# Fitting a minibinder to a Dictyobacter peptidase

The target is a peptidase from Dictyobacter, or possibly one domain of it. Its binding site is a largely hydrophobic surface built from helices, strands and loops, with a few charged residues among them.

Target sequence: MERMRIFSKRVVNPLVMRFAGSAHSPFAVVRHVGRRSGRTYATPLLLVPVADGFVIELTYGFAVDWYRNVVAAGHCTILWHGRAYECDAFEVVDPGTGLRTFPAILRFPLRMLGARDFVKMKMQ

The starting design is a helical minibinder of 94 residues: MKQEFYKLLFFTVDLMQLRALQALQEKGIELTEEQLGDLNYKILLRAVSIAHQYFKAKGITVPGMEPEKFAKMSPEELQEEFEELKKEYLESQQ

Co-folded model of the target and the binder:
């Protein structure tokens, strides 16, 4: 069984995704439990920390498995900068508000790539 | 200017790679090494184009960052070029 190869870290390693001089890396991982399988999965995300939680960009909208799993469970674990946060209280955020939580220079590629769906979650 | 171009460029690369990973994971798709290489090549080219468009819209030209220069490179050449740009960027942040 072939694994994804070493060059996959150039495609698939969100923890090395950072900008020098940036106070916050926007890349994290959500751990979630499958609604049917009961297994734990990990999905990389784009997020920004806010005062009481995180704003998360939902690349493929609200019908994706990871989001449906965390809504069904009522909570999730966010892994960010080597720390784990237990989160809940998922609230849809409008596109304008969601984009404004991100640093200004980063809004251009987000708009160009069609970012429109955002959710806020609160740290417990 | 050049440091801000790199910041935007590498964020865009990382964002596009993240989106690709999310899509593959969501659909349960596994790609071969060749398919991953081809996907990454397209990502790097698109990321340069996006960063270039941002600065062009501001009336700023960043020398040596024209998309057509990168589009002429083979996948191997492009990967090596981006590795050198990333190295230059990270060193400038110290």
């Amino acid at each position: 069984m072939e694994r994804m190869r070493i060059f996959s870290k150039r495609v698939v390693n969100p923890l090395v995704m950072r900008f020098a001089g940036s106070a916050h890396s926007p890349f994290a991982v959500v751990r979630h439990v499958g609604r049917r399988s009961g297994r734990t999965y990990a999905t990389p995300l784009l997020l920004v920390p806010v005062a009481d939680g995180f704003v998360i960009e939902l690349t493929y909208g609200f019908a994706v498995d990871w989001y449906r799993n965390v809504v069904a469970a009522g909570h999730c674990t966010i892994l960010w900068h080597g720390r784990a946060y237990e989160c809940d209280a998922f609230e849809v955020v409008d596109p304008g508000t969601g984009l404004r939580t991100f640093p200004a220079i980063l809004r251009f590629p987000l708009r160009m790539l069609g970012a429109r769906d955002f959710v806020k979650m609160k740290m417990q | 200017m050049k440091q801000e171009f790199y910041k935007l460029l590498f964020f865009t690369v990382d964002l596009m790679q993240l989106r690709a990973l999310q899509a593959l994971q969501e659909k349960g798709i596994e790609l071969t090494e060749e398919q991953l290489g081809d996907l990454n090549y397209k990502i790097l080219l698109r990321a340069v184009s996006i960063a270039h468009q941002y600065f062009k819209a501001k009336g700023i030209t960043v020398p040596g960052m024209e998309p057509e220069k990168f589009a002429k490179m083979s996948p191997e050449e492009l990967q090596e070029e981006f590795e050198e740009l990333k190295k230059e960027y990270l060193e400038s942040q110290q």

All structures here are predictions, and the binding outcomes are computed from them, not measured. Mutations are always in the binder, and each trial builds on the running best.

## Along the first helix

In trial 1, with K7Y+L21F, the binder's predicted hold on the target tightens. Lys7 only grazes the target's Phe19, whereas tyrosine packs against its Ile105 and Leu106, plausibly a good match of ring and hydrophobic surface. Binder position 21 trades the target's Val12 for Pro44. The pose also shifts, and neither mutation can take sole credit. Both carry forward.

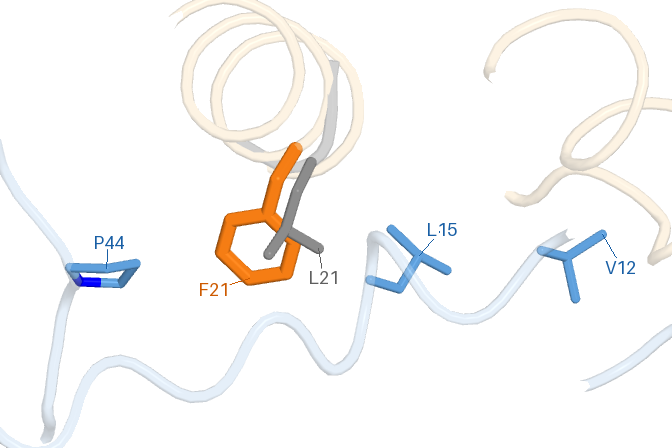
L21F near the target's Val12, Leu15 and Pro44, with the old side chain gray, the new one orange and target residues blue. Each close-up shows one of several predicted models, with close polar atoms joined by dashes; a bond that most other predictions lack is treated as absent in the text.

Trial 2 introduces Q22F, which strengthens predicted binding. Gln22 hydrogen-bonds to the target's Thr59 and Pro44 backbone and rests on Tyr60. Phenylalanine gives up those bonds but packs against Thr43, Thr59, Tyr60, Val64 and Trp66. The broader packing apparently outweighs the loss, and Q22F joins the running best.

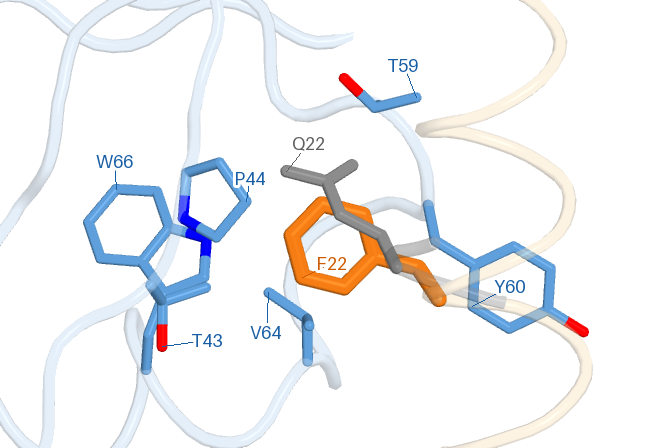
Q22F among the target's Thr43, Pro44, Thr59, Tyr60, Val64 and Trp66.

In trial 3, in the presence of L18K+Q25M, modelled binding appears greatly diminished. Leu18 nestles against the target's Phe27, Pro44, Leu45 and Thr59, while lysine makes only glancing contacts. Met25 reaches the target's Met4, where glutamine had no steady partner. Putting a charge in a hydrophobic spot is the likelier problem.

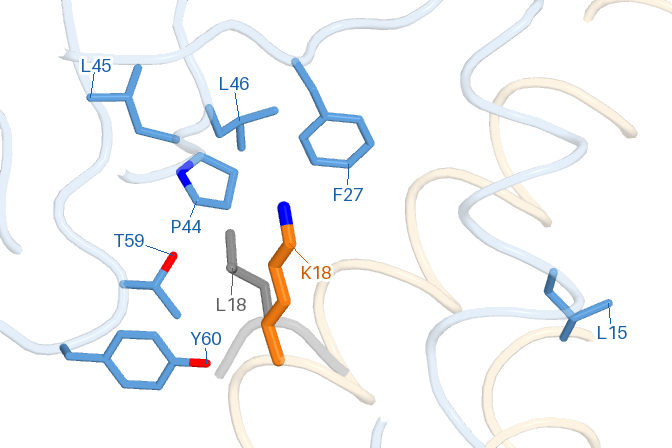
L18K beside the target's Phe27, Pro44, Leu45 and Thr59.

Relative to the running best, trial 4's F21Q+F22H gives a roughly equivalent predicted binder. Phe21, which now packs on the target's Met4, Phe7 and Val12, becomes a glutamine that hardly touches it. His22 exchanges phenylalanine's broad packing for a hydrogen bond to the target's Pro44 backbone. That bond and a shifted pose may compensate. The running best stands.

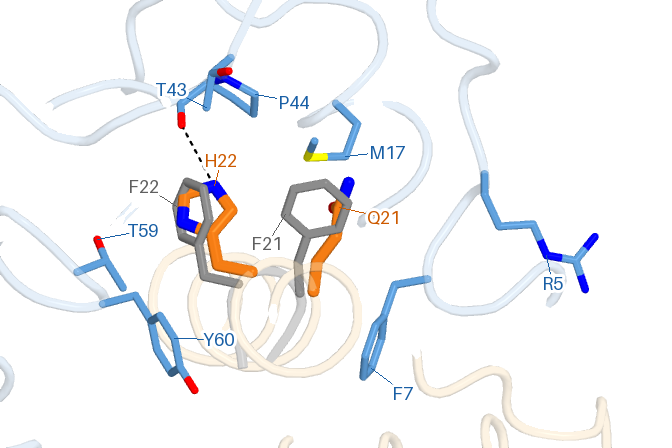
F21Q+F22H with the target's Phe7, Met17, Pro44 and Tyr60.

## The hydrophobic center and its borders

With F11D+Y54H in trial 5, the predicted hold loosens sharply. Phe11 normally sits among the target's Pro26, Phe27, Leu46, Leu106, Pro109 and Leu110, while Tyr54 covers its Ile105 and Phe108. The mutant has no reliable pose, so its contacts cannot be read, but aspartate would be costly to bury in such a pocket.

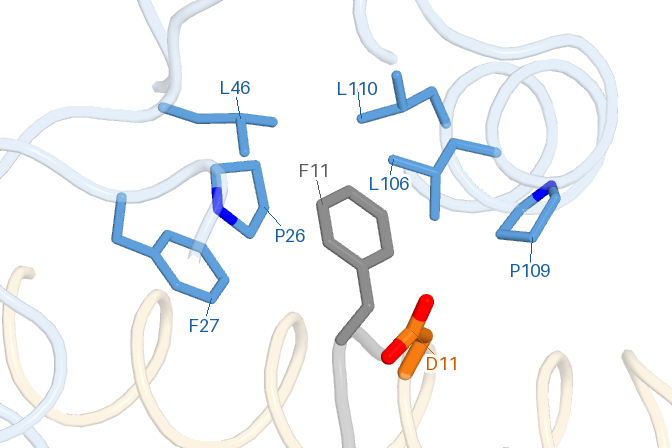
F11D and the target's Pro26, Phe27, Leu46, Leu106, Pro109 and Leu110.

Trial 6 brings D14E+K86R, leaving predicted binding about as it is. Glu14 keeps aspartate's contact with the target's Phe27 but loses its Leu15 contact and its salt bridge to Arg18. Lys86 puts a like charge near that arginine, and Arg86 only brushes it. The salt bridge seems dispensable in this pairing, which is not kept.

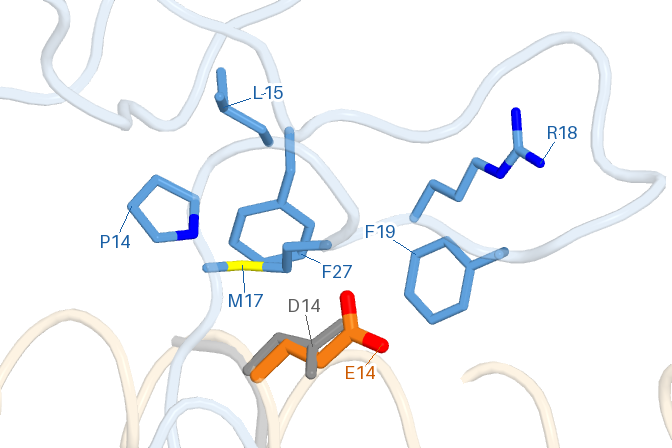
D14E near the target's Leu15, Arg18 and Phe27.

In trial 7, with T12F+Q17W present, computed binding appears much weaker. Both rings add contacts: Phe12 reaches the target's Leu113 as well as Pro109, and Trp17 its Leu15 as well as Val11. However, the binder's Met16 and Ile50 both lose Leu113, and Ile50 also loses Pro109. The added bulk may displace well-seated neighbors.

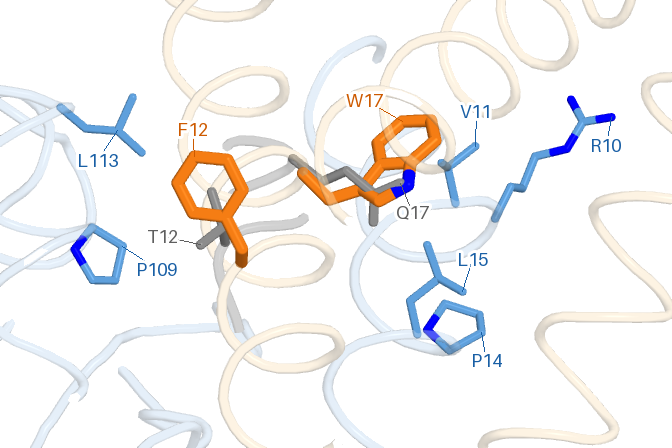
T12F+Q17W with the target's Val11, Leu15, Pro109 and Leu113.

Against the running best, trial 8's L18F+Q53E+Q93G makes a far poorer predicted binder. Phe18 retains the target's Phe27 and Pro44 but loses Leu45 and Thr59, and the binder's Phe22 slips off Thr59 and Val64. Position 53 still touches the target's Phe108, and position 93 has little contact to lose. Alongside the lysine result, this suggests that position 18 needs leucine's shape, though neither trial isolates it.

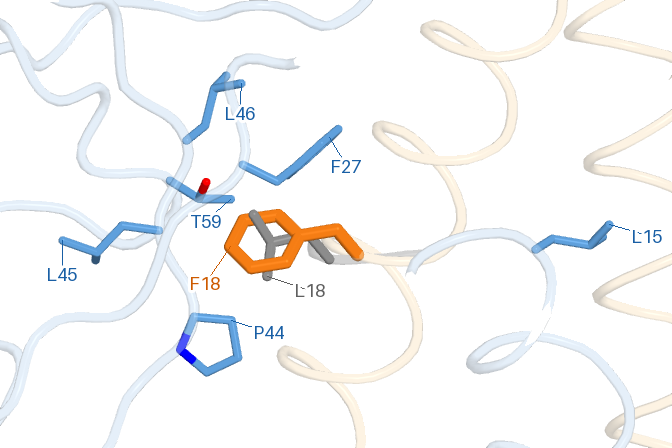
L18F against the target's Phe27, Pro44, Leu45 and Thr59.

With L8F alone in trial 9, the modelled hold loosens greatly. Phenylalanine keeps leucine's contacts with the target's Ile105 and Pro109 and adds Phe108. Yet the binder's Ile50 loses Pro109, and farther away its Phe22 loses Val64 and Glu26 loses Tyr60. One oversized side chain can apparently unsettle both ends of the interface.

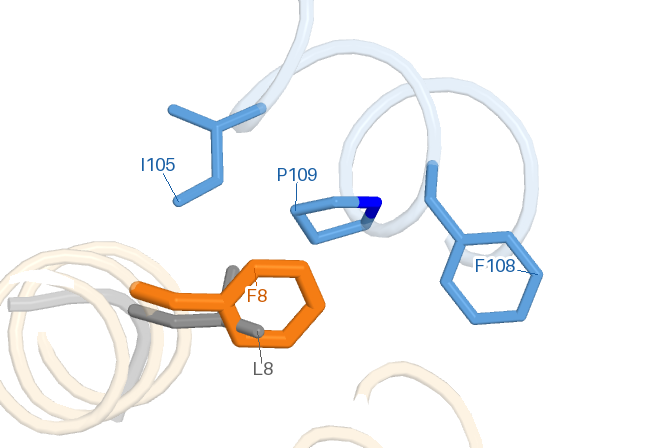
L8F beside the target's Ile105, Phe108 and Pro109.

## The periphery and the neighboring helices

Trial 10 places L90E in the fourth helix, leaving predicted binding essentially unchanged. Neither leucine nor glutamate makes steady contact with the target, which probably explains the tolerance. Leu90 stays.

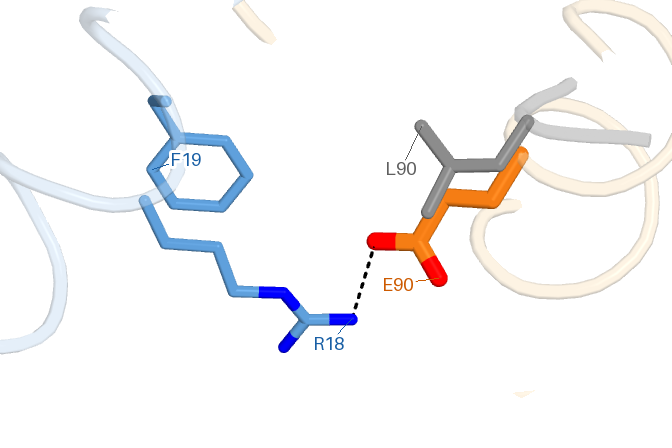
L90E with the target's Arg18 and Phe19.

In the presence of E26L+R46L, trial 11's predicted binding falls steeply. Leu26 packs on the target's Tyr60 as glutamate did, and Leu46 loses arginine's faint contact with its Met112 and Leu113. These local changes explain little, although elsewhere the binder's Phe22 loses Thr59 and Val64 and its Ile50 loses Leu113.

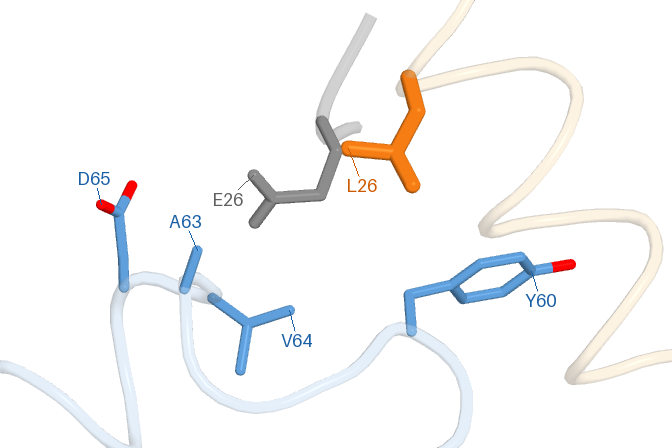
E26L near the target's Tyr60, Val64 and Asp65.

Relative to the running best, trial 12's F11L+L39F+I50W yields a much poorer predicted binder. Leu11 keeps only the target's Pro26, Phe27 and Leu106 from the phenylalanine pocket. Trp50 holds the target's Met112 and Leu113 but loses isoleucine's contacts with Phe108 and Pro109. Position 39 stays out of contact. An underfilled pocket and a crowded second helix could both contribute.

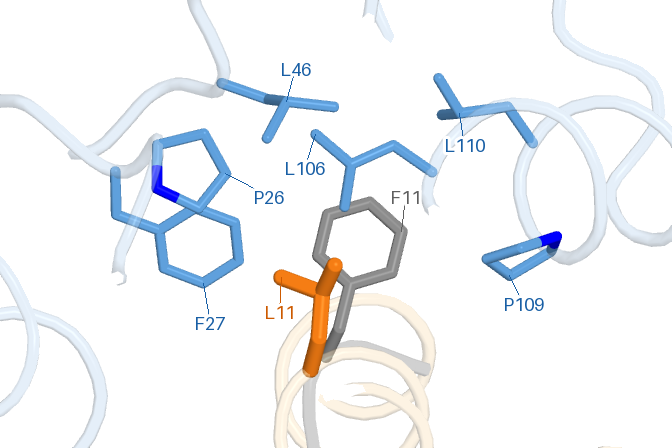
F11L among the target's Pro26, Phe27, Leu46, Leu106, Pro109 and Leu110.

With F11D+Q79D in trial 13, the predicted hold is far looser, and no dependable pose emerges. Gln79 has no steady target contact to lose, whereas Phe11 fills a pocket. Since trial 5 shares F11D and ends the same way, suspicion falls on that mutation.

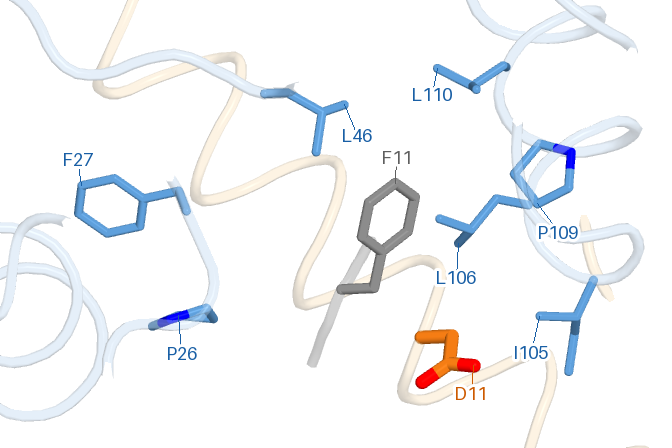
F11D with the target's Phe27, Leu46, Ile105, Leu106 and Leu110.

Trial 14 reverses a charge with K86E, and predicted binding stays about level. Lysine's like-charge encounter with the target's Arg18 becomes a salt bridge. Such pairs can be worth little when water competes for both partners, which may apply here. The mutation is not retained.

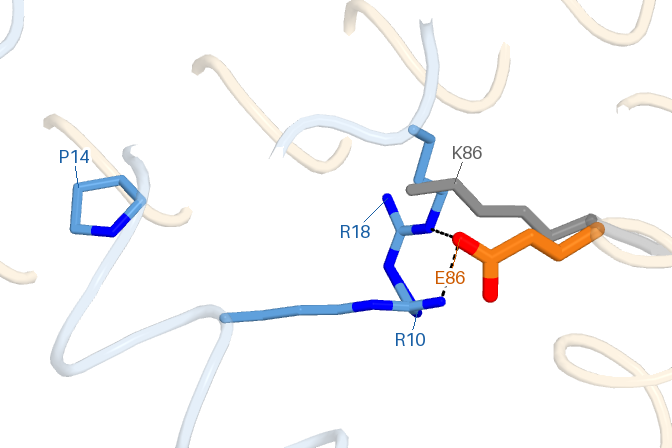
K86E near the target's Arg10, Pro14 and Arg18.

With Q25R present in trial 15, modelled binding appears largely unaffected. Glutamine has no steady target partner and arginine merely skims the target's Thr43, so there seems little to gain or lose. Gln25 stays.

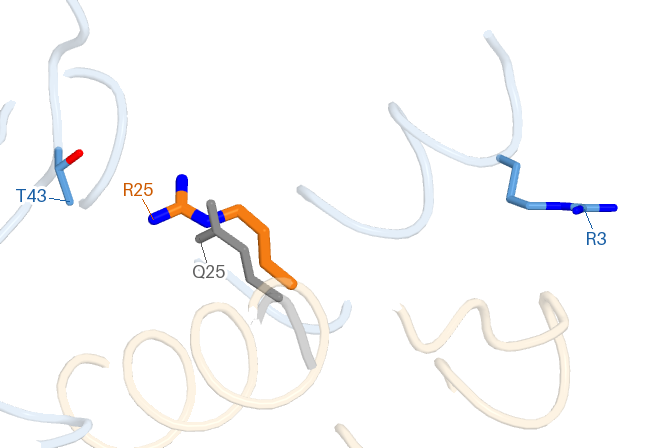
Q25R with the target's Arg3 and Thr43.

## The two flanks of the site

Compared with the running best, trial 16's F10Y+I50Y makes a far poorer predicted binder. Position 10 loses only a faint contact with the target's Arg18. Tyr50, like tryptophan before it, keeps the target's Met112 and Leu113 but loses Phe108 and Pro109. The binder's Arg19 also loses its hydrogen bond to the Leu113 backbone. The repeated pattern suggests that large rings fit position 50 badly.

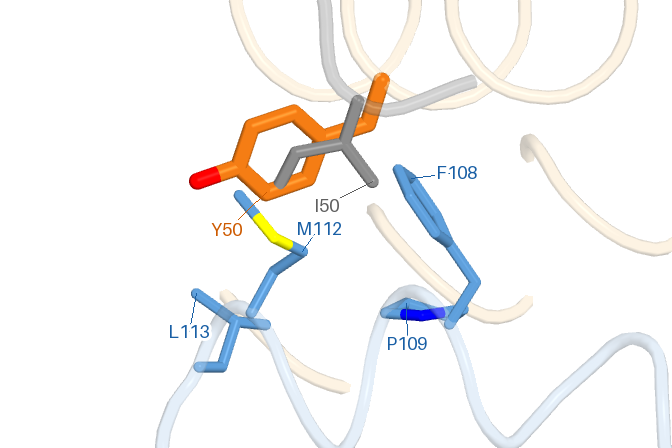
I50Y beside the target's Phe108, Pro109, Met112 and Leu113.

With Q17N+F22Y+L44I in trial 17, the predicted hold tightens. Tyr22 preserves phenylalanine's packing and adds hydrogen bonds to the target's Trp66 and Pro44 backbone. Asn17 loosens glutamine's contact with the target's Val11, and position 44 of the binder remains out of contact. Combining a ring with a hydrogen-bonding group is the likeliest explanation, though it is not tested alone. All three mutations are kept.

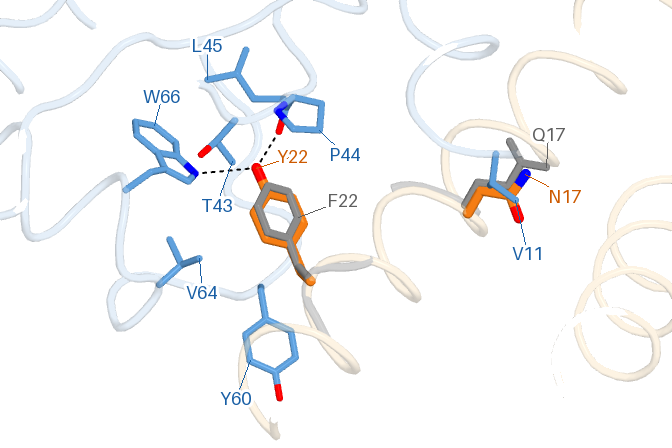
F22Y+Q17N with the target's Val11, Pro44, Tyr60, Val64 and Trp66.

## What this target wants

The best design overall comes from trial 17 and carries K7Y+Q17N+L21F+Q22Y+L44I relative to the start. It is predicted to bind far better than the starting design, with a confidently modelled interface.

Final sequence: MKQEFYYLLFFTVDLMNLRAFYALQEKGIELTEEQLGDLNYKIILRAVSIAHQYFKAKGITVPGMEPEKFAKMSPEELQEEFEELKKEYLESQQ

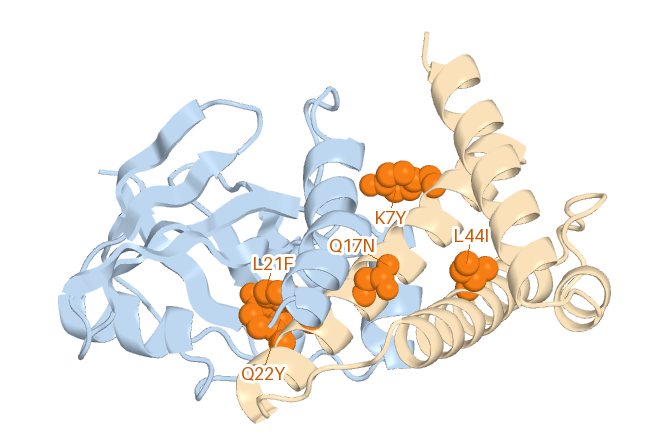
The final complex, with the target pale blue, the binder pale orange and side chains that differ from the start as orange spheres.

The predictions favor a first helix anchored by two aromatic residues. Phe11 fills the hydrophobic pocket around the target's Phe27, Leu46 and Leu106. Position 22 suits a ring against the target's Tyr60, Val64 and Trp66, with tyrosine also supplying hydrogen bonds. Tyr7 and Phe21 extend the packing, though their separate contributions are unresolved.

Around these anchors, the models favor aliphatic side chains of moderate size: Leu8 on the target's Ile105 and Pro109, Leu18 on its Phe27 and Leu45, and Ile50 across its Phe108, Pro109, Met112 and Leu113. They argue against charges at binder positions 11 and 18, a larger ring at 8, and probably added bulk at 18 and 50 or at 12 and 17 together. Peripheral charge changes at 25, 86 and 90 make little predicted difference, while a snug hydrophobic fit appears to matter most.